# Reading an antibody interface on a DUF2849 protein

A leucine on a target loop, touched by all three heavy-chain CDRs of the starting antibody Fv, marks this site. The target is a DUF2849 domain-containing protein from Pseudomonadota bacterium. All structures and binding effects here are model predictions, and experiments might show otherwise.

Target sequence: MVPEEIPMARMVITGNRLHDGAVVWRDPDGNWSRDIADAAIYLTGGQLAKDLDAGRLEEASGLIIGVYEVEVESRDSHVAPARLRERIRAGGPTILFA

Starting Fv: VH: EVQLVESGGGLVQPGGSLRLSCAASGFTLSNYGMHWVRQAPGKGLEWVAYISLFLELISYADSVKGRFTISADTSKNTAYLQMNSLRAEDTAVYYCARDKHDNVVGLRRDLAYWGQGTLVTVSS VL: DIQMTQSPSSLSASVGDRVTITCRASQSVGNRVAWYQQKPGKAPKLLIYSTSRLYSGVPSRFSGSRSGTDFTLTISSLQPEDFATYYCQQSDNKYPPTFGQGTKVEIK

Folding the sequences together gives this model.
């Protein structure tokens, strides 16, 4: 017997912009957004690994640093990081530029 | 080829019930967000409901909360909209729609795939 | 909820004309606006997402832009197949998504 419904961890990709340190999230088009609501949520480990590799190339260019995956879950009709540290990162104010 | 086919529309009296189906093919329904969007005759588009089994999210427009229930049956690759306590203002063509992204899920509602629609008429 | 106020409600134009349709969000939505085309008796078709990104297979005469909370769909040279109704749509941080009321583009 093979299980048909295996729970998959829901993952997003995050990092920080080098020039201002802002927490950013990779969107489905490969751009970086300050709003986690724009994040791509990965269905498979293969696509996640491919886009993590792309993010590492952007680390080498110095525009984005600290690229890694974060698990998310549903909370009150929206998606939020599963771990408190990452919820604080996603929900905290970022540096405002005026 | 992604395809969405709605069915179950028809004529129903006020206070009645109707269940719409959205049969999906070319993708696994449980991996994507599915929407119902309606359009009253001669009027604009109104979002109605959303389900994502992958994200464990369900949401409704205020105008239908408590009366409509969105669900999915993964074994049939089909989403449903159970409509109870129907009113004249629920008269519309009901479309099901899916997000544009194939290998990822976004929270944005960029609705690239639409069915042909099914007409619901609520009238005495 | 975020309201999308679309203008004009309708317009008449000739083939080859430049057509501009605007949509104003009641509050900031970032770049989270899509545009749809709908012909009578048909489902809407996605034209543009994320304000200015052209969906696959959409002709390059369609473009989108933003200034603050004002969003614009432009058809640079109107073609016979472009006579349709156009809708903007937002999906900001809050549920639910909302549509503009539509702009009907008619032949002059």
């Amino acid at each position: 017997m093979v299980p048909e419904e295996i729970p998959m961890a829901r993952m997003v990709i995050t990092g920080n912009r080098l020039h201002d340190g802002a927490v950013v999230w990779r969107d489905p088009d490969g751009n970086w957004s300050r709003d986690i609501a724009d994040a791509a949520i990965y269905l498979t480990g293969g696509q996640l690994a491919k886009d993590l590799d792309a993010g590492r190339l952007e680390e080498a260019s110095g525009l984005i640093i600290g690229v890694y995956e974060v698990e998310v879950e549903s909370r009150d009709s929206h998606v939020a990081p599963a771990r408190l540290r990452e919820r604080i990162r996603a929900g905290g104010p970022t540096i405002l530029f005026a | 080829e992604v395809q969405l086919v709605e069915s179950g529309g028809g004529l129903v009296q006020p206070g009645g019930s109707l269940r719409l189906s959205c049969a999906a093919s070319g993708f696994t329904l449980s991996n994507y967000g599915m929407h119902w969007v309606r359009q009253a005759p001669g009027k604009g588009l109104e979002w109605v409901a959303y389900i994502s089994l992958f994200l464990e999210l369900i949401s409704y427009a205020d105008s239908v909360k408590g009366r409509f229930t969105i669900s999915a049956d993964t074994s049939k690759n089909t989403a449903y909209l159970q409509m109870n306590s129907l009113r004249a203002e629920d008269t519309a063509v009901y479309y099901c729609a899916r997000d544009k992204h194939d290998n990822v899920v976004g929270l944005r509602r960029d609705l690239a795939y639409w069915g042909q629609g099914t007409l619901v008429t609520v009238s005495s | 909820d975020i309201q999308m106020t679309q203008s004009p409600s309708s317009l008449s134009a000739s083939v080859g004309d430049r057509v501009t349709i605007t949509c104003r969000a009641s509050q900031s939505v970032g770049n989270r606006v899509a545009w749809y085309q709908q012909k009578p008796g048909k489902a809407p078709k996605l034209l543009i997402y994320s304000t200015s990104r052209l969906y696959s297979g959409v002709p390059s005469r369609f473009s989108g832009s933003r200034s603050g909370t004002d969003f614009t769909l432009t058809i640079s040279s109107l073609q016979p197949e472009d006579f349709a109704t156009y809708y903007c749509q937002q999906s900001d941080n809050k549920y639910p998504p909302t549509f503009g009321q539509g702009t009907k583009v008619e032949i002059k």

That leucine is Leu43, and the site also includes Ile41, Arg10, Asp35 and Asp38. Binder residues are marked VH or VL and numbered sequentially along each chain; unmarked residues are the target's. Each variant is built from and compared with the reference, the best design so far.

## VH p.Tyr32Phe, p.Phe54Leu and p.Leu55Ala

What follows from trimming side chains in CDR-H1 and CDR-H2? Predicted affinity falls, and no reliable pose emerges. In the reference, VH Tyr32 rests on Leu43, VH Phe54 on Arg10, Ile41 and Leu43, and VH Leu55 on Ile41. Smaller replacements may cover this largely nonpolar patch less well.

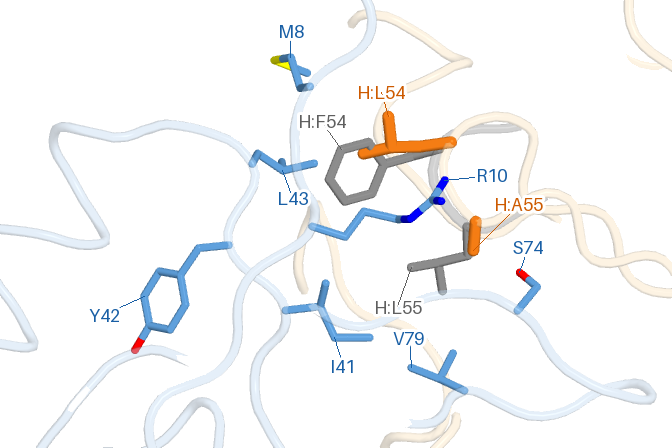
VH p.Phe54Leu and p.Leu55Ala are laid onto the reference pose near Arg10, Ile41 and Leu43, with old side chains gray, new ones orange and target residues blue. Each close-up shows one of several predicted models, with close polar atoms joined by dashes; a bond that most other predictions lack is treated as absent in the text.

## VH p.Asn31Leu and p.Gly106Thr

How do leucine in CDR-H1 and threonine in CDR-H3 compare? The calculation favors them, and this variant becomes the reference. VH Leu31 keeps asparagine's contact with Leu43, plausibly a better nonpolar match. VH Thr106 packs against Pro28, which glycine only grazed. Either could account for the gain, which comes despite VL Asp92 approaching the like-charged Asp35.

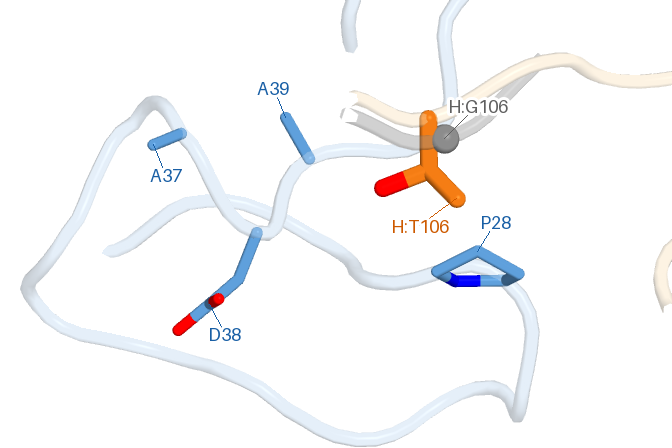
VH p.Gly106Thr is shown near Pro28 and Ala39.

## VH p.Leu53Asp and VL p.Arg53Tyr

What if CDR-H2 gains an acid while CDR-L2 loses a base? Predicted affinity is far lower, with no dependable pose. VH Leu53 had lain against Met1, and VL Arg53 had hydrogen-bonded to Asn31. Both changes make the binder more negative, which may be unwelcome at an aspartate-rich site.

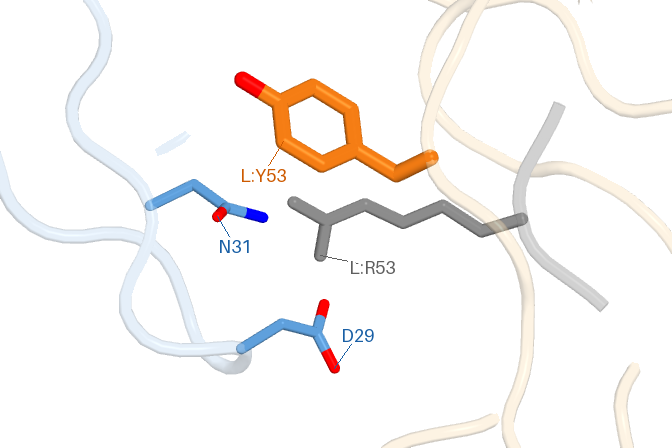
VL p.Arg53Tyr is shown near Asp29 and Asn31.

## VH p.Ile58Asp and p.Val105Ile

What do aspartate in CDR-H2 and isoleucine in CDR-H3 do? Predicted affinity is about unchanged, so the reference stays. VH position 58 only brushes Ser77 either way. VH Ile105 loses valine's packing on Ile41 but keeps the backbone hydrogen bond to it and the contact with Leu43, which may explain the tolerance.

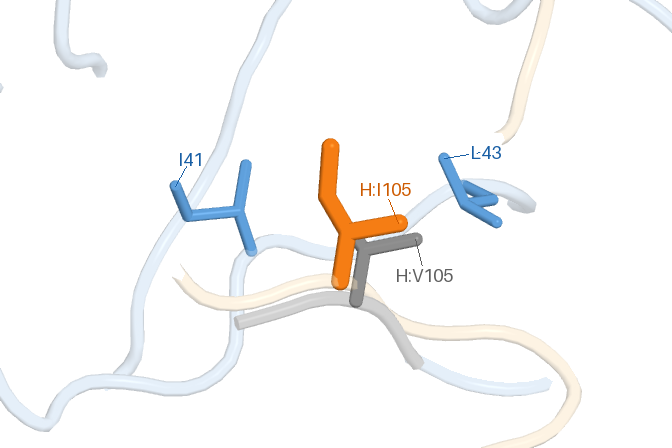
VH p.Val105Ile is shown beside Ile41 and Leu43.

## VH p.Tyr32Ile, p.Leu55Ile and p.Val104Pro

How does a substitution in each heavy-chain CDR fare? The variant is far inferior by the score. VH Ile32 leaves Leu43, VH Ile55 loses packing on Arg10 and Ile41, and VH Pro104 gives up valine's fit against Pro28, Ala40 and Tyr42. The backbone hydrogen bond from VH Asn103 to Leu43 also disappears, perhaps because proline constrains the loop.

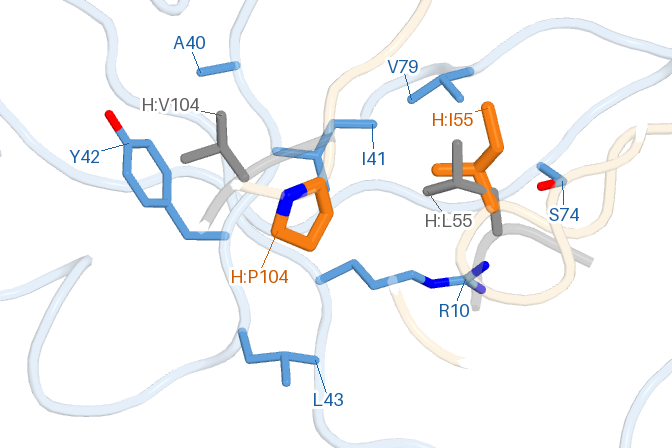
VH p.Val104Pro and p.Leu55Ile are shown near Arg10, Ala40, Ile41 and Tyr42.

## VH p.Leu53Val, VH p.Leu107Val and VL p.Asn93His

What comes of shortening two leucines and placing histidine in CDR-L3? The score is essentially level. VH Val53 leaves Met1, VH Val107 keeps Val79 and adds Ala37, and VL His93 meets Ala37 as asparagine did. Several polar contacts vanish elsewhere, including the salt bridge from VH Lys100 to Asp29, without evident net cost.

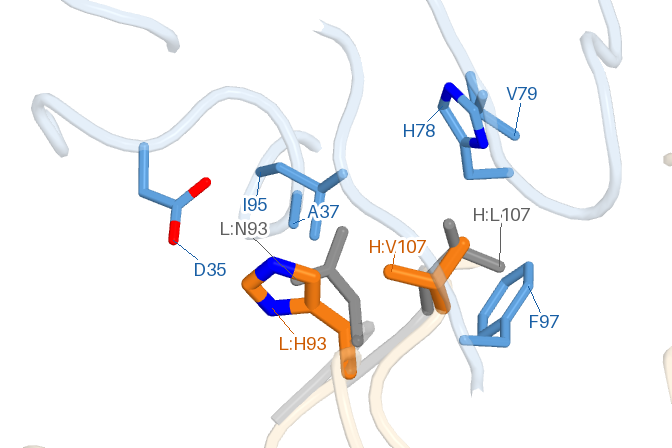
VL p.Asn93His and VH p.Leu107Val are shown near Ala37 and Val79.

## VH p.Phe54Ile and p.Val104Ile

What does isoleucine do at these CDR-H2 and CDR-H3 positions? The calculation disfavors the pair. VH Ile54 keeps the backbone hydrogen bond to Arg10 but no longer packs against it, and VH Ile104 loses Pro28. VH Leu31 also leaves Leu43. Shape seems to matter here, beyond nonpolar character.

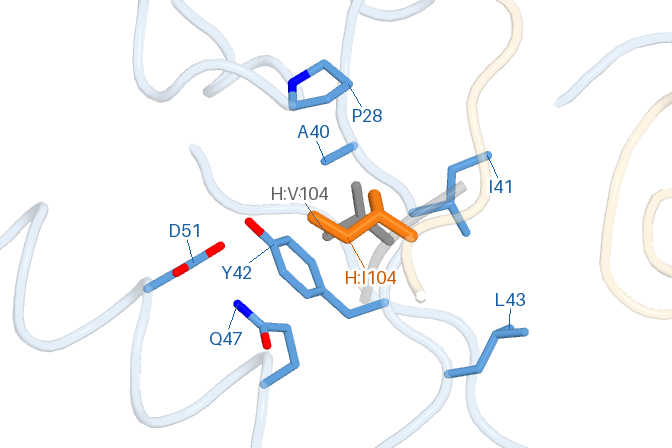
VH p.Val104Ile is shown near Pro28, Ala40 and Tyr42.

## VH p.Leu31Val, VH p.Leu53Pro and VL p.Arg53His

How do these changes in CDR-H1, CDR-H2 and CDR-L2 compare? Predicted affinity holds about steady. VH Val31 still meets Leu43, while VH Pro53 and VL His53 lose the contacts with Met1 and Asn31, respectively. Those contacts look dispensable, although a new salt bridge from VH Arg108 to Asp27 may compensate.

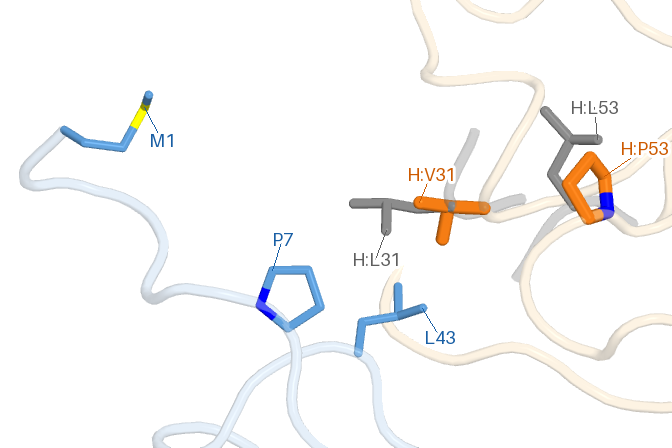
VH p.Leu31Val and p.Leu53Pro are shown near Met1 and Leu43.

## VH p.Phe54Asp, VH p.Leu55Asp and VL p.Arg32Asn

What happens with two aspartates near Arg10 and a neutral residue in CDR-L1? Predicted affinity falls sharply, and the pose is unresolved. The acids replace side chains that packed on Arg10, Ile41 and Leu43, where burying charge is probably costly. Asparagine also cannot reproduce the salt bridges of VL Arg32 with Asp35 and Asp38.

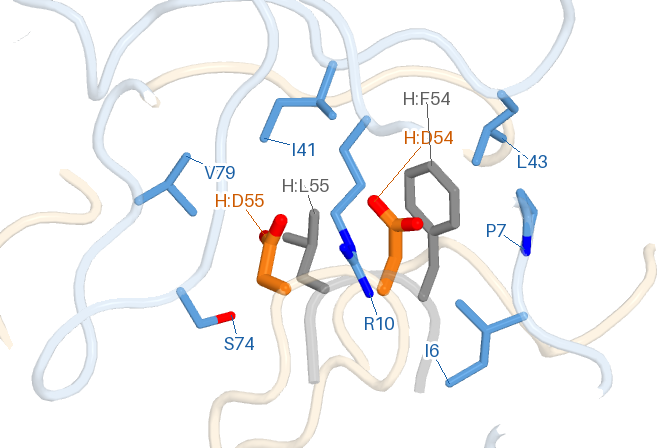
VH p.Phe54Asp and p.Leu55Asp are laid onto the reference pose near Arg10, Ile41 and Leu43.

## VH p.Leu111Phe and VL p.Asn93Ser

What about a larger residue in CDR-H3 and a smaller one in CDR-L3? The variant is superior by the score and becomes the reference. VH position 111 has no stable target contact before or after, and VL Ser93 only skims Asp35 and Ala37, whereas asparagine packed on Ala37. The contacts do not explain the gain.

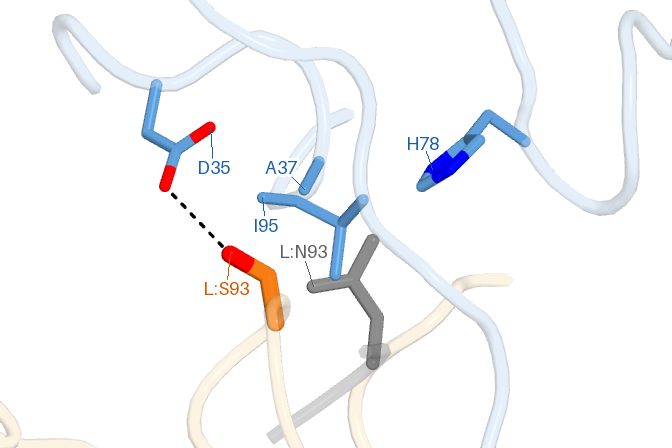
VL p.Asn93Ser is shown near Asp35 and Ala37.

## VH p.Ser30Tyr, p.Phe54Ser and p.Val104Ala

What results when CDR-H1 gains a ring while CDR-H2 and CDR-H3 lose bulk? Predicted affinity is lower. VH Tyr30 merely grazes Pro7, VH Ser54 retains only the backbone hydrogen bond to Arg10, and VH Ala104 scarcely reaches Pro28 and Ala40. VH Leu31 and VH Tyr32 also leave Leu43, so lost packing is the likely cause.

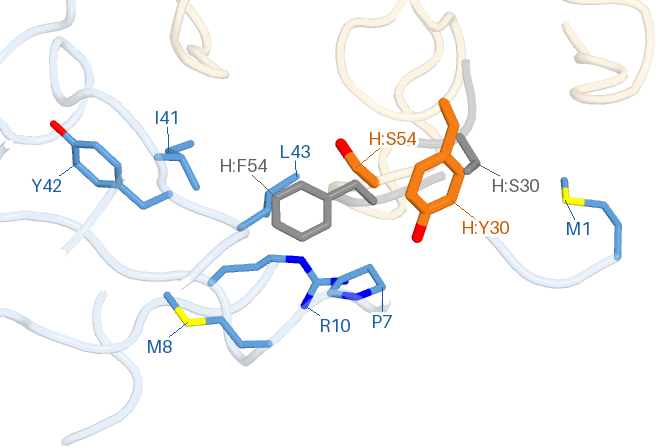
VH p.Phe54Ser and p.Ser30Tyr are shown near Pro7, Arg10 and Leu43.

## VH p.Phe54Met and VL p.Arg53Thr

How do methionine in CDR-H2 and threonine in CDR-L2 fare? They are disfavored by the calculation, and the pose shifts. VH Met54 keeps Leu43 but loses packing on Pro7 and Arg10, suggesting that a flexible chain replaces the flat ring poorly. VL Thr53 drops arginine's already faint contacts with Asp29 and Asn31.

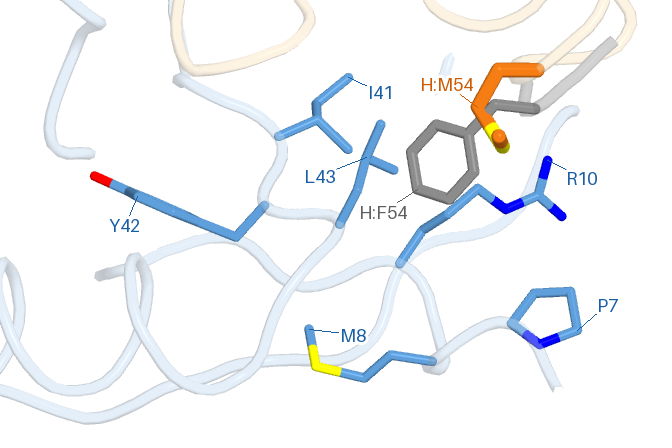
VH p.Phe54Met is shown near Pro7, Arg10 and Leu43.

## VH p.Asn103Met and VL p.Lys94Met

What does a methionine in each CDR3 do? The calculation shows no clear preference. Like asparagine, VH Met103 packs on Gln47 and bonds to Leu43 backbone to backbone, an interaction that needs no particular side chain. VL position 94 remains without a lasting target contact.

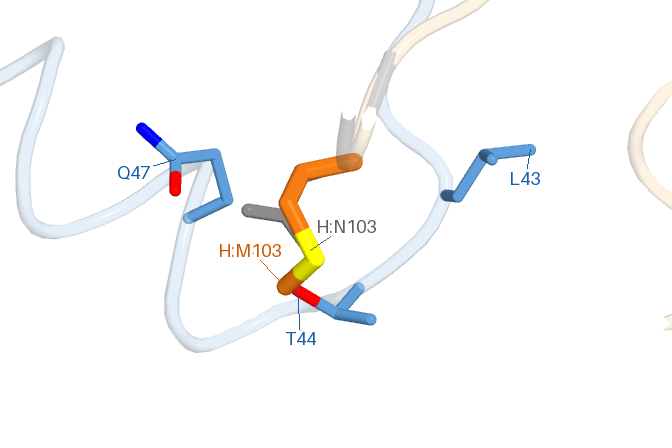
VH p.Asn103Met is shown beside Leu43 and Gln47.

## VH p.Thr28Ser, VL p.Val33Leu and VL p.Lys94Arg

What is the effect of conservative changes in CDR-H1, CDR-L1 and CDR-L3? The variant is inferior by the score. None of the original residues touches the target consistently, and only VL Arg94 now brushes Asp35. The cost may be indirect, since VH Val105 loses packing on Ile41 and VH Thr106 loses a hydrogen bond to the Ala39 backbone.

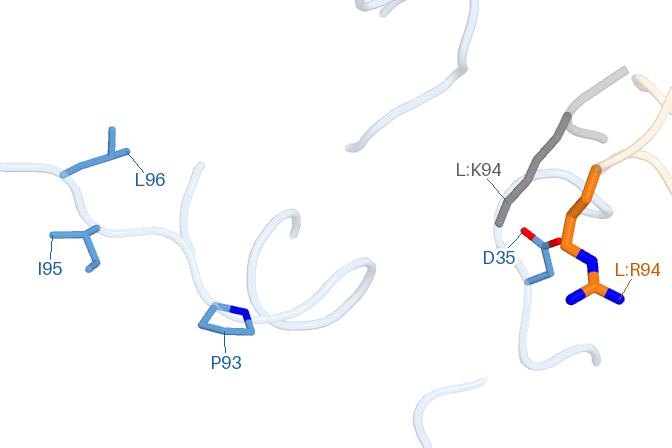
VL p.Lys94Arg is shown near Asp35.

## VH p.Ser30Ile, p.Val105Trp and p.Leu107Tyr

What follows from isoleucine in CDR-H1 and two aromatics in CDR-H3? Predicted affinity falls. VH Ile30 grazes Ile6, VH Trp105 adds Tyr42, and VH Tyr107 adds Ile41, His78 and a hydrogen bond to the Val79 backbone. Yet the pose shifts, VH Tyr32 leaves Leu43, and the salt bridge from VH Arg108 to Asp38 breaks. The extra bulk may displace more useful contacts than it creates.

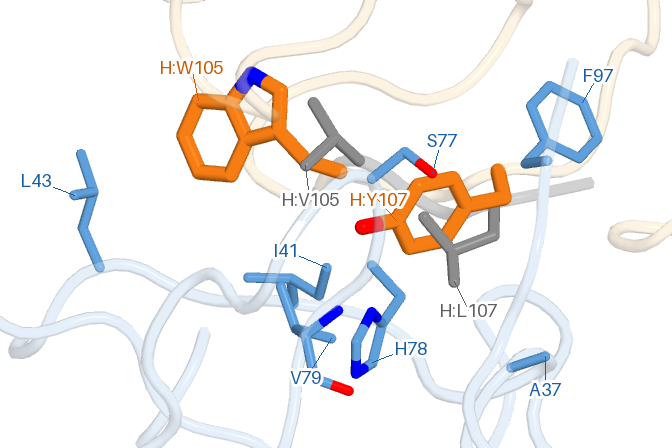
VH p.Val105Trp and p.Leu107Tyr are shown near Ile41, Leu43, His78 and Val79.

## VH p.Asn103Gln, VH p.Arg109His and VL p.Thr51Ala

How do these changes in CDR-H3 and CDR-L2 compare? Predicted affinity rises, making this variant the reference. VH Gln103 preserves the contacts with Leu43 and Gln47, while the other two positions stay out of steady contact. VH Phe54 gains packing on Ile41, but it also did so with VH Met103 without benefit, so the cause remains unclear.

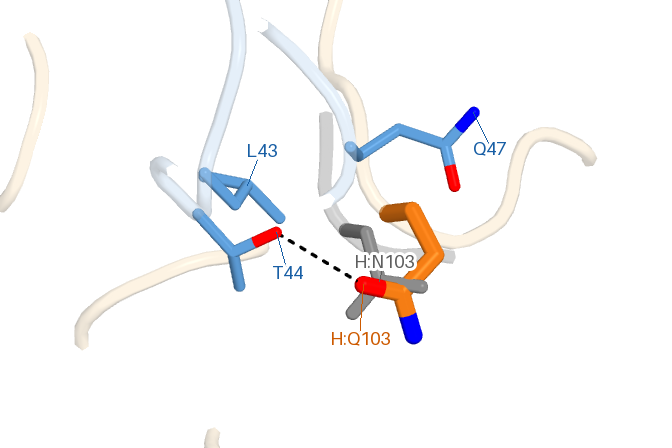
VH p.Asn103Gln is shown beside Leu43 and Gln47.

## VH p.Leu107Ile and VL p.Arg53Lys

What do like-for-like exchanges in CDR-H3 and CDR-L2 bring? Predicted affinity is much the same, and the reference stands. VH Ile107 keeps Val79 and trades His78 for Ala37. VL Lys53 forms a salt bridge with Asp29, where arginine only packed, but VH Thr106 loses its bond to Ala39, possibly offsetting it.

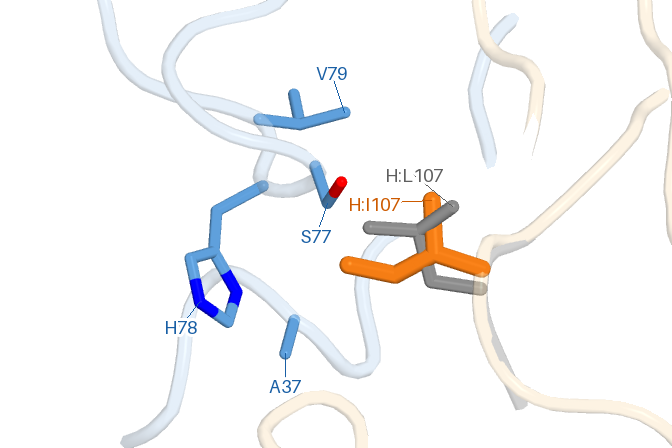
VH p.Leu107Ile is shown near Ala37, His78 and Val79.

## The resulting design

The best design carries VH p.Asn31Leu, p.Gly106Thr, p.Leu111Phe, p.Asn103Gln and p.Arg109His, with VL p.Asn93Ser and p.Thr51Ala. Its predicted affinity is far higher than that of the starting Fv, and its modelled interface is moderately confident.

Final Fv: VH: EVQLVESGGGLVQPGGSLRLSCAASGFTLSLYGMHWVRQAPGKGLEWVAYISLFLELISYADSVKGRFTISADTSKNTAYLQMNSLRAEDTAVYYCARDKHDQVVTLRHDFAYWGQGTLVTVSS VL: DIQMTQSPSSLSASVGDRVTITCRASQSVGNRVAWYQQKPGKAPKLLIYSASRLYSGVPSRFSGSRSGTDFTLTISSLQPEDFATYYCQQSDSKYPPTFGQGTKVEIK

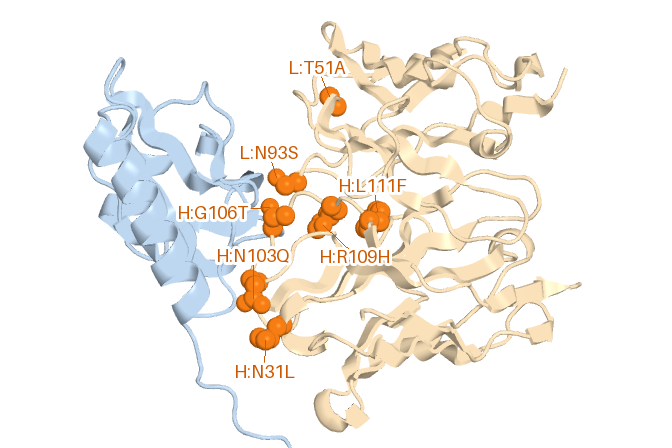
The final complex shows the target in pale blue, the binder in pale orange and the substituted side chains as orange spheres.

## What this target wants

Substitutions always came in groups, so preferences at single positions are inferences. The predictions favor nonpolar cover over Ile41 and Leu43 from VH Leu31, Tyr32, Phe54 and Leu55, with the VH Phe54 ring also lying against Arg10. Every variant replacing that ring is disfavored.

In CDR-H3, they favor backbone hydrogen bonds from VH Gln103 to Leu43 and from VH Val105 to Ile41. VH position 104 appears to need valine's shape, and threonine suits VH position 106 beside Pro28 and Ala39. VH positions 105 and 107 accept medium aliphatic side chains. The favored designs also keep VL Arg32 and VH Arg108 facing the acidic Asp35 and Asp38.

The predictions argue against acids at VH positions 53 to 55, smaller side chains at VH positions 54 and 104, and paired large aromatics at VH positions 105 and 107.